# A minibinder against the folate-binding protein YgfZ

The starting design was a helical minibinder of 64 residues, set against the folate-binding protein YgfZ from Actinomycetota. All structures and binding outcomes described here were predicted by computation, and none was measured in an experiment.

Target sequence: MTDVTADYLALKRSVAAVRVPRDVIRVFGADAVSFLQGQISQDVANLQPGESRLALILEPQGKVDAWVRVWGRGQSNEILMDCEGGSGQLVVDRLNRFRMRVKAELELLDWQCVALRGPDCPAVDSPGLSAELKGEVAWAGMKGLDLLGPQVSLPDGMHVAGLAAFDSVRIESGWPAMGTELGAQLEPKVIPAEAGQWLIDASVSFTKGCYTGQELVARVDSRGNNTPRNLRGLVISSNVLPPVGAQIFVDEQLRGTITSVGESLDLRAPVALGYVHRSVEVPSQAMLRWPALGAVAGGEVAAQIRELPLLMA

Starting binder sequence: MTKEEIKQAIRDNPEYYDLFKKEYQEGWFTKKATDAMDELHEKLGLEDFDVFIFFSIVWEAVRE

The binder met the target in three regions. The end of its second helix and the following loop lay against a target helix, where binder Trp28 touched Leu216, Arg219, Val220 and Arg223. Its third helix presented Thr34, Asp35 and Asp38 to target Arg278. From its fourth helix, Phe52 settled among target Pro188, Pro228, Arg229 and His277, while Ser56 and Trp59 reached target Lys63.

Each step made a pair of swaps in the running best, which at first was this design.

## The fourth helix and the Arg278 patch

Carrying D35W and S56E, the binder was predicted to bind far less well than the starting design. Binder Asp35 had formed a salt bridge with target Arg278, and Ser56 a hydrogen bond with target Lys63. The variant could not be placed reliably, so its contacts were unknown. Trading a salt bridge for a bulky ring was one plausible cost.

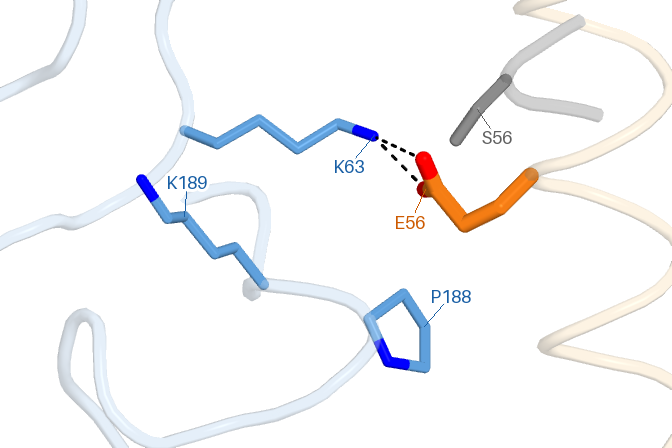
S56E is shown near target Lys63, Pro188 and Lys189, with the old side chain gray, the new one orange and the target's residues blue. Throughout, dashed lines are the polar contacts of just the one model drawn; only those that persist from model to model count as bonds in the text.

With F55L and R63T, the modelled complex appeared far less stable than the running best. Binder Leu55 still rested on target Pro228, and binder Thr63 only grazed target Gln61, as the arginine had. These contacts did not explain the drop.

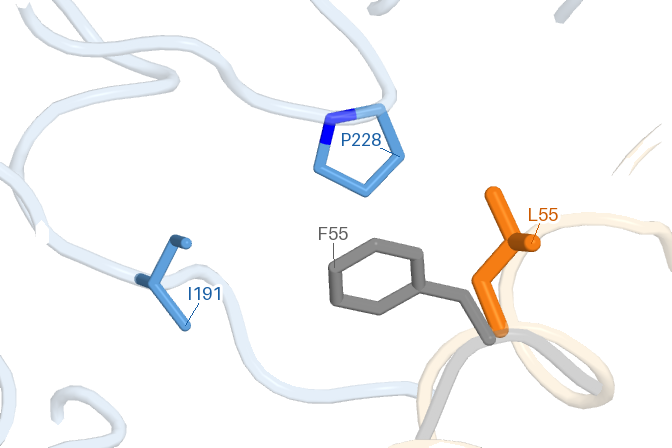
F55L is shown beside target Ile191 and Pro228.

Our calculations indicated that T30Y and F55I strongly disfavored complex formation. Binder Thr30 had leaned on target Arg223 and made a backbone hydrogen bond to Asn226, while binder Phe55 had covered target Pro228. No dependable arrangement emerged for the variant. Tyrosine may have crowded the loop, though either swap could have been responsible.

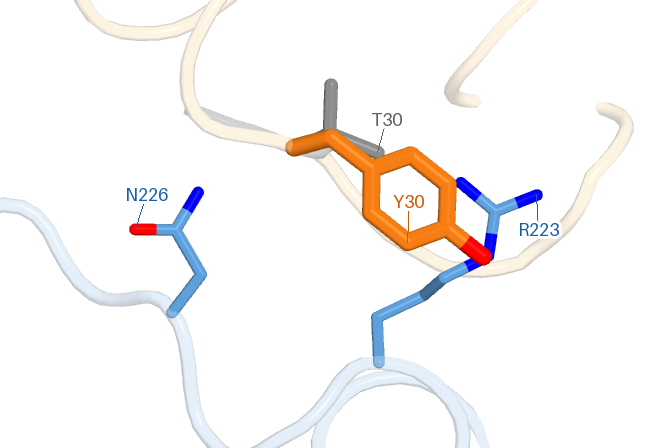
T30Y is shown near target Arg223 and Asn226, with the variant laid onto the earlier design's pose.

D38E with R63V was worth a look, because it greatly impaired predicted binding. Binder Asp38 had joined target His277 by a hydrogen bond and Arg278 by a salt bridge, whereas binder Arg63 had hardly reached target Gln61. Glutamate kept the charge but added length, which perhaps spoiled the geometry. The variant's placement was too uncertain to confirm this.

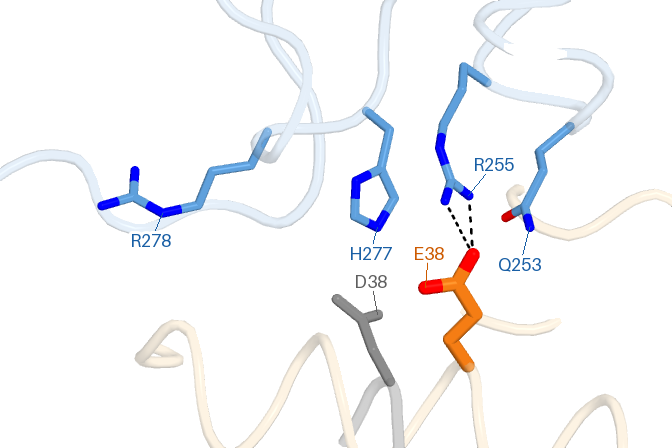
D38E is shown with target Arg255, His277 and Arg278.

Carrying F55Q and W59E, the binder was about unchanged in predicted binding, and the starting design remained the running best. Binder Gln55 stayed against target Pro228. Binder Glu59 replaced tryptophan's packing against target Lys63 and Leu216 with a salt bridge to that lysine. Binder Ser56 lost its hydrogen bond to the same lysine, and binder Lys31 no longer sat near the like charge of target Arg278. Gains and losses may have cancelled.

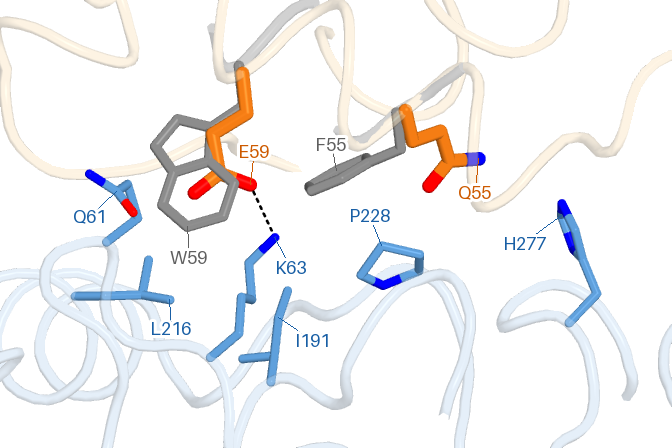
W59E and F55Q are shown with target residues including Lys63, Leu216 and Pro228.

## The loop and the third helix

With Y24Q and G27W, the computed complex appeared far less stable than the running best. Binder Tyr24 and Gly27 had both made backbone hydrogen bonds to target Arg219, and the tyrosine had also lain against it. The variant found no convincing position. Glycine permits backbone angles that other residues resist, so its replacement may have strained the turn.

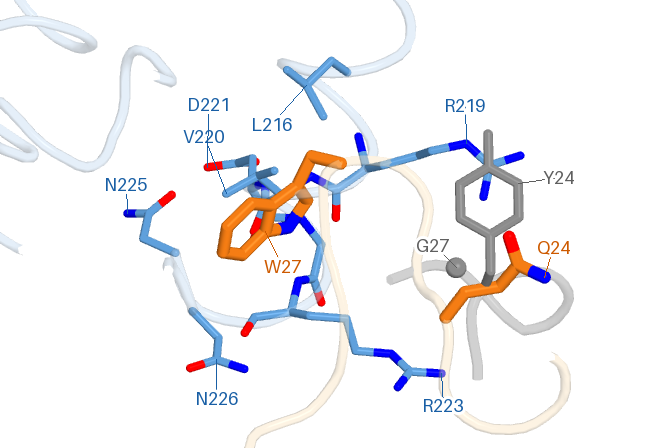
G27W and Y24Q are shown near target Arg219, Ser222 and Arg223, with the variant laid onto the earlier design's pose.

Our calculations indicated that T34Y and D35N favored complex formation, and this variant became the running best. Binder Thr34 had engaged only target Arg278. Tyr34 gave up the side-chain hydrogen bond but kept the backbone bond and packing, and spread across target Asn226, Thr227 and Pro228. Binder Asn35 held Arg278 by a hydrogen bond in place of a salt bridge.

Elsewhere, binder Phe29 and Thr30 lost their backbone bonds to target Asn226, and binder Lys31 no longer lay close to Arg278. Broad aromatic contact with the target loop was a likely source of the gain, but neither swap was tested alone.

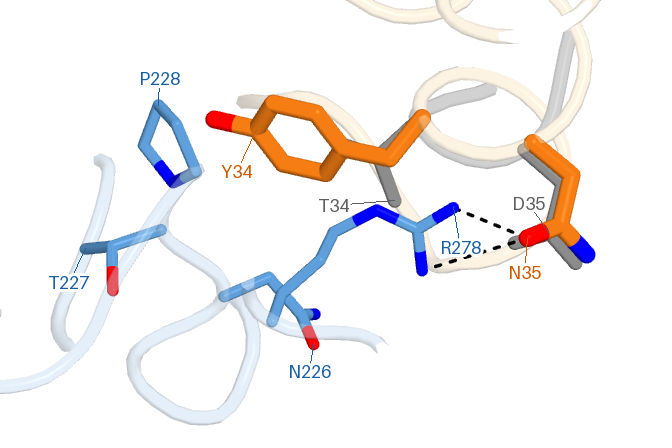
T34Y and D35N are shown with target Asn226, Thr227, Pro228 and Arg278.

## The surface around Pro228 and His277

G27W with F52I deserved a look, because it sharply weakened predicted binding relative to the new running best. Binder Trp27 touched target Arg223 but lacked glycine's backbone bond to Arg219. Nearby, binder Tyr24 stopped packing against Arg219, and binder Glu26 lost its backbone bond to Arg223. Binder Ile52 kept all of phenylalanine's partners, although neighboring contacts shifted. This suggested a disturbed loop, without clearing the isoleucine.

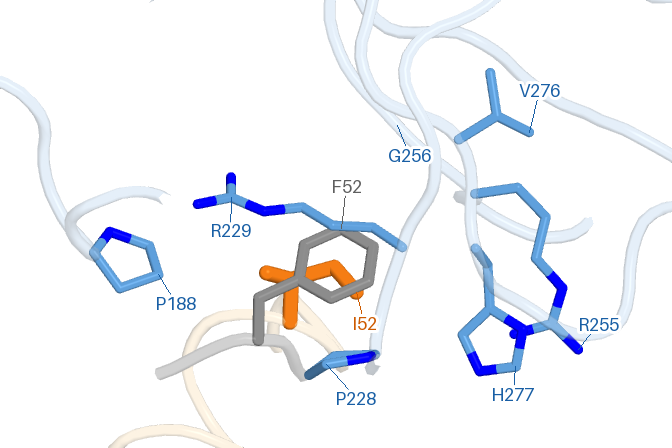
F52I is shown among target Pro188, Pro228, Arg229 and His277.

Carrying F52T and W59F, the binder was severely impaired in computed binding. Binder Thr52 retained target Arg229 but lost Pro188, Pro228 and His277. Binder Phe59 retained target Leu216 but lost Gln61 and Lys63, which tryptophan had reached in the running best. Both side chains had shrunk, and the lost packing probably accounted for the decline.

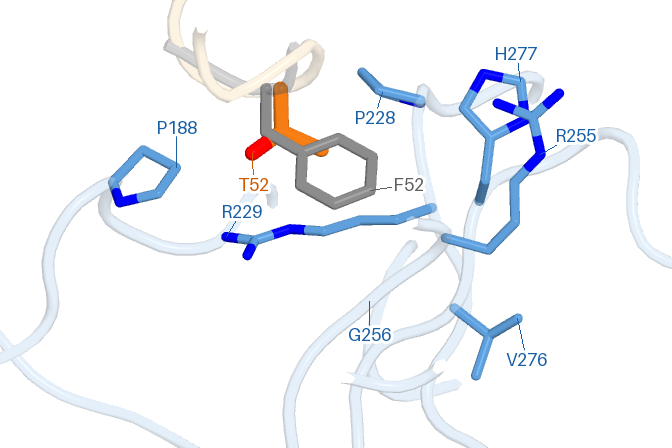
F52T is shown among target Pro188, Pro228, Arg229 and His277.

With E23Q and D38Y, the modelled complex appeared much less stable than the running best and had no trustworthy arrangement. Binder Glu23 had merely brushed target Arg223, whereas binder Asp38 had bonded to target His277 and Arg278. Both glutamate and tyrosine at position 38 had now accompanied large losses, suggesting that a short acid suited this site.

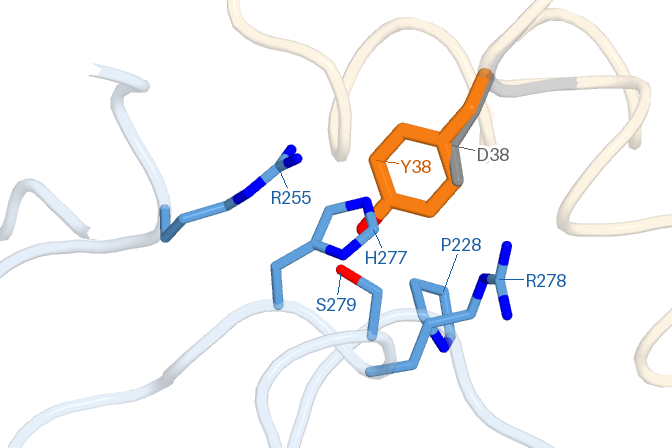
D38Y is shown near target Arg255, His277 and Arg278, with the variant laid onto the earlier design's pose.

## The Arg219 helix and the Lys63 edge

Our calculations indicated that Y24P and N35D strongly disfavored complex formation. Binder Asp35 regained its salt bridge to target Arg278, but Pro24 made no lasting contact. Binder Glu26 and Gly27 lost their backbone bonds to the target, and Trp28 slipped off target Arg219. Proline lacks a backbone amide hydrogen and often distorts helices, so it may have displaced the adjoining loop.

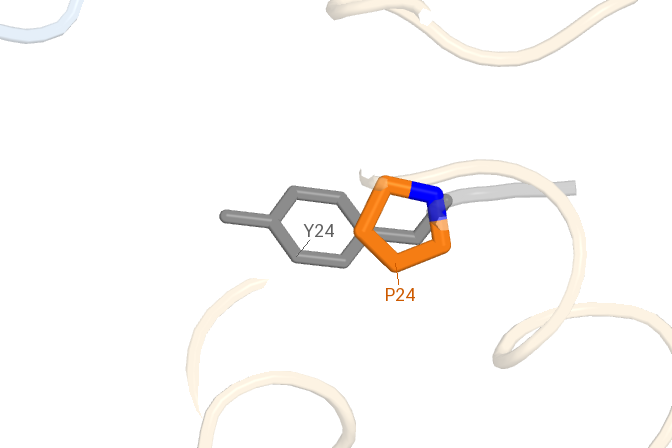
Y24P is shown with the old binder laid onto the new pose and no target residue close enough to be drawn.

T30V with W59E was worth a look, because it improved predicted binding, and both swaps entered the running best. Binder Val30 nestled against target Arg223 and Asn226, which threonine had by then only skimmed. Binder Glu59 again exchanged tryptophan's packing for a salt bridge to target Lys63, and Ser56 again lost its hydrogen bond. Binder Glu23 gained a backbone bond to target Arg223.

W59E had earlier been part of a neutral pair. Both its partner swap and the surrounding design differed here, so the gain could not be assigned to either swap.

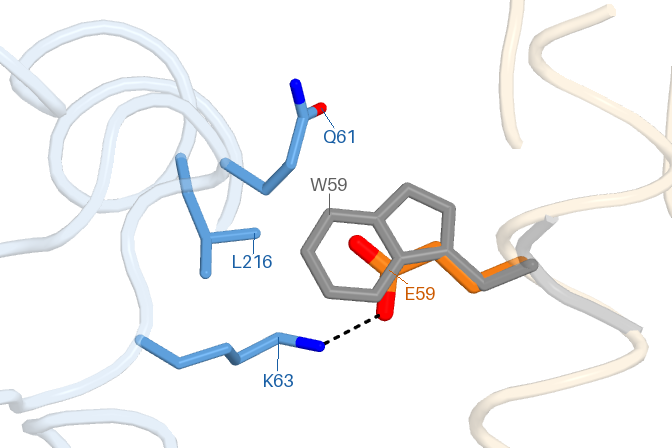
W59E is shown with target Gln61, Lys63 and Leu216.

Carrying W28F and F55Q, the binder was expected to bind far more weakly than this running best. Binder Phe28 still met target Leu216, Arg219 and Val220, but lost Arg223 and the hydrogen bond to the Asn226 backbone, for which its ring had no donor. Binder Glu23 and Tyr24 also let go of the target. Binder Gln55 stayed on target Pro228 and had been tolerated before, making W28F the likelier cause.

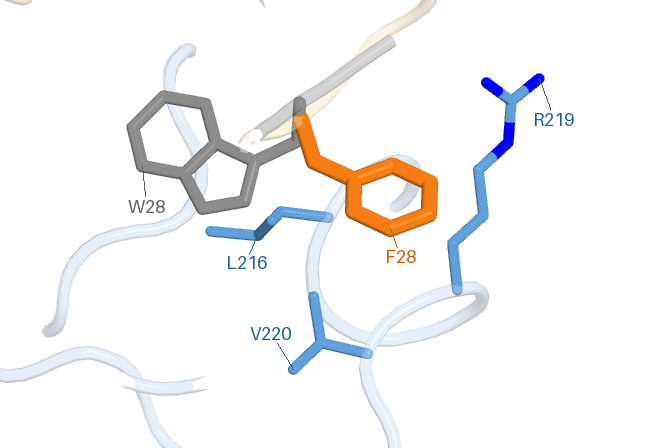
W28F is shown near target Leu216, Arg219 and Val220, with the old binder laid onto the new pose.

With G27N and R63Y, the predicted complex appeared far less stable. In the running best, binder Arg63 had lain against target Gln61 and hydrogen-bonded to it, but tyrosine scarcely reached it. Binder Asn27 made no persistent contact, and Glu23 and Tyr24 lost their hold on target Arg223 and Arg219. Every replacement of Gly27 had accompanied a large loss, consistent with a turn that needed glycine.

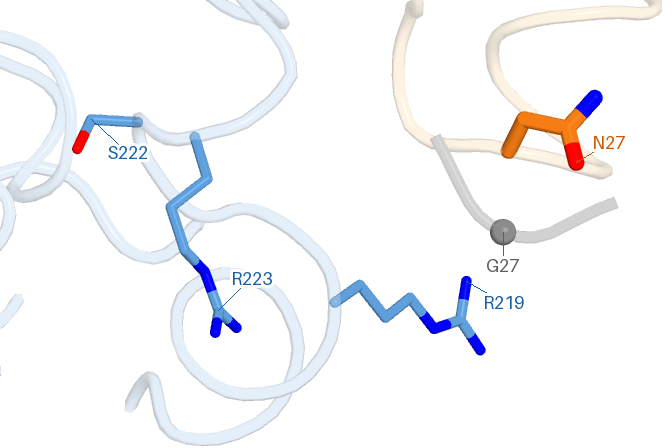
G27N is shown with target Arg219, Ser222 and Arg223.

Our calculations indicated that Y24E and R63H heavily disfavored complex formation. Neither new side chain kept a steady contact, even though glutamate might have paired with target Arg219. Binder Trp28 also left that arginine, while binder Glu23 lost its backbone bond and Glu26 its salt bridge to target Arg223. An opposite charge apparently could not substitute for tyrosine's packing, although losing target Gln61 may have contributed.

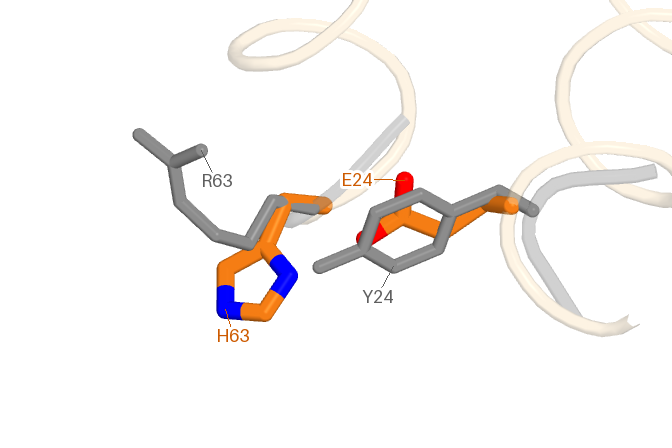
Y24E and R63H are shown with the old binder laid onto the new pose and no target residue near enough to be drawn.

W28Y with R63T merited a look, because it impaired computed binding. Binder Tyr28 preserved tryptophan's packing and its backbone bond to target Arg223, but not the bond to Asn226. Binder Thr63 fell short of target Gln61, and binder Glu26 lost its salt bridge. The retained hold on Arg223 may explain why this loss was milder than in the step with Phe28.

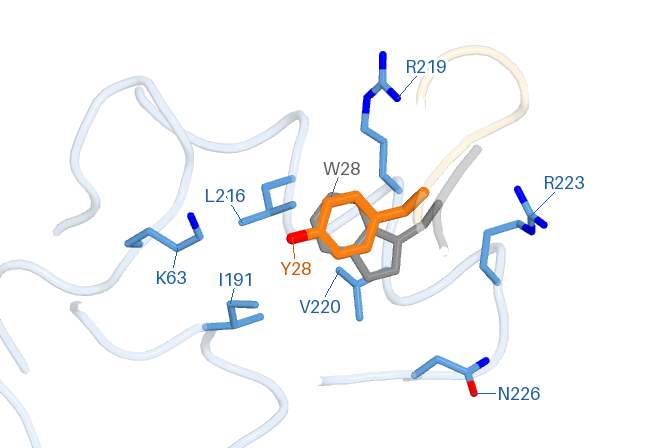
W28Y is shown with target Leu216, Arg219, Val220, Arg223 and Asn226.

Carrying I53Y and R63N, the binder was predicted to bind less well than the running best. Binder Tyr53 rested on target Pro188, whereas isoleucine had touched Glu187. Binder Asn63 did not hold target Gln61, and binder Glu26 again lost its salt bridge to target Arg223. These lost polar contacts, shared with the preceding step, offered a possible explanation.

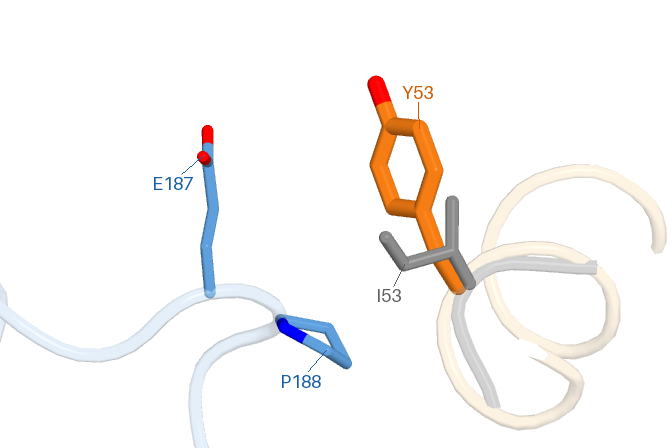
I53Y is shown beside target Glu187 and Pro188.

## What YgfZ asked of a binder

The best design overall carried T34Y and D35N, followed by T30V and W59E. It was predicted to bind better than the starting design, and its interface was modelled with confidence.

Final binder sequence: MTKEEIKQAIRDNPEYYDLFKKEYQEGWFVKKAYNAMDELHEKLGLEDFDVFIFFSIVEEAVRE

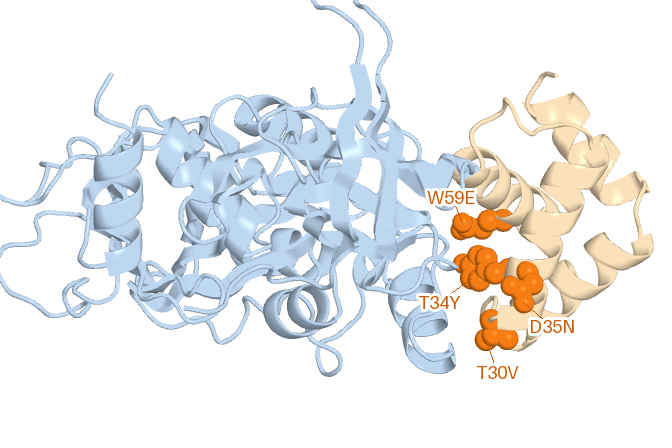
The whole final complex is shown with the target pale blue, the binder pale orange and the side chains that differ from the start as orange spheres.

Because swaps always came in pairs, preferences at single positions remained inferences. Against the target helix bearing Arg219 and Arg223, the predictions favored a binder with aromatic Tyr24, flexible Gly27, compact nonpolar Val30, and Trp28, which combined broad packing with a hydrogen-bond donor. Along target Asn226 to Pro228 they favored the ring of binder Tyr34, with polar Asn35 and the short acid Asp38 facing target Arg278.

On the binder's fourth helix, they favored aromatic Phe52 near the target prolines, an acid at position 59 opposite target Lys63, and the long Arg63 reaching target Gln61. Binder Ile53 and Phe55 supplied further packing. The predictions argued against proline or a polar replacement for Tyr24, a side chain at position 27, smaller residues at 28 or 52, and larger ones at 38.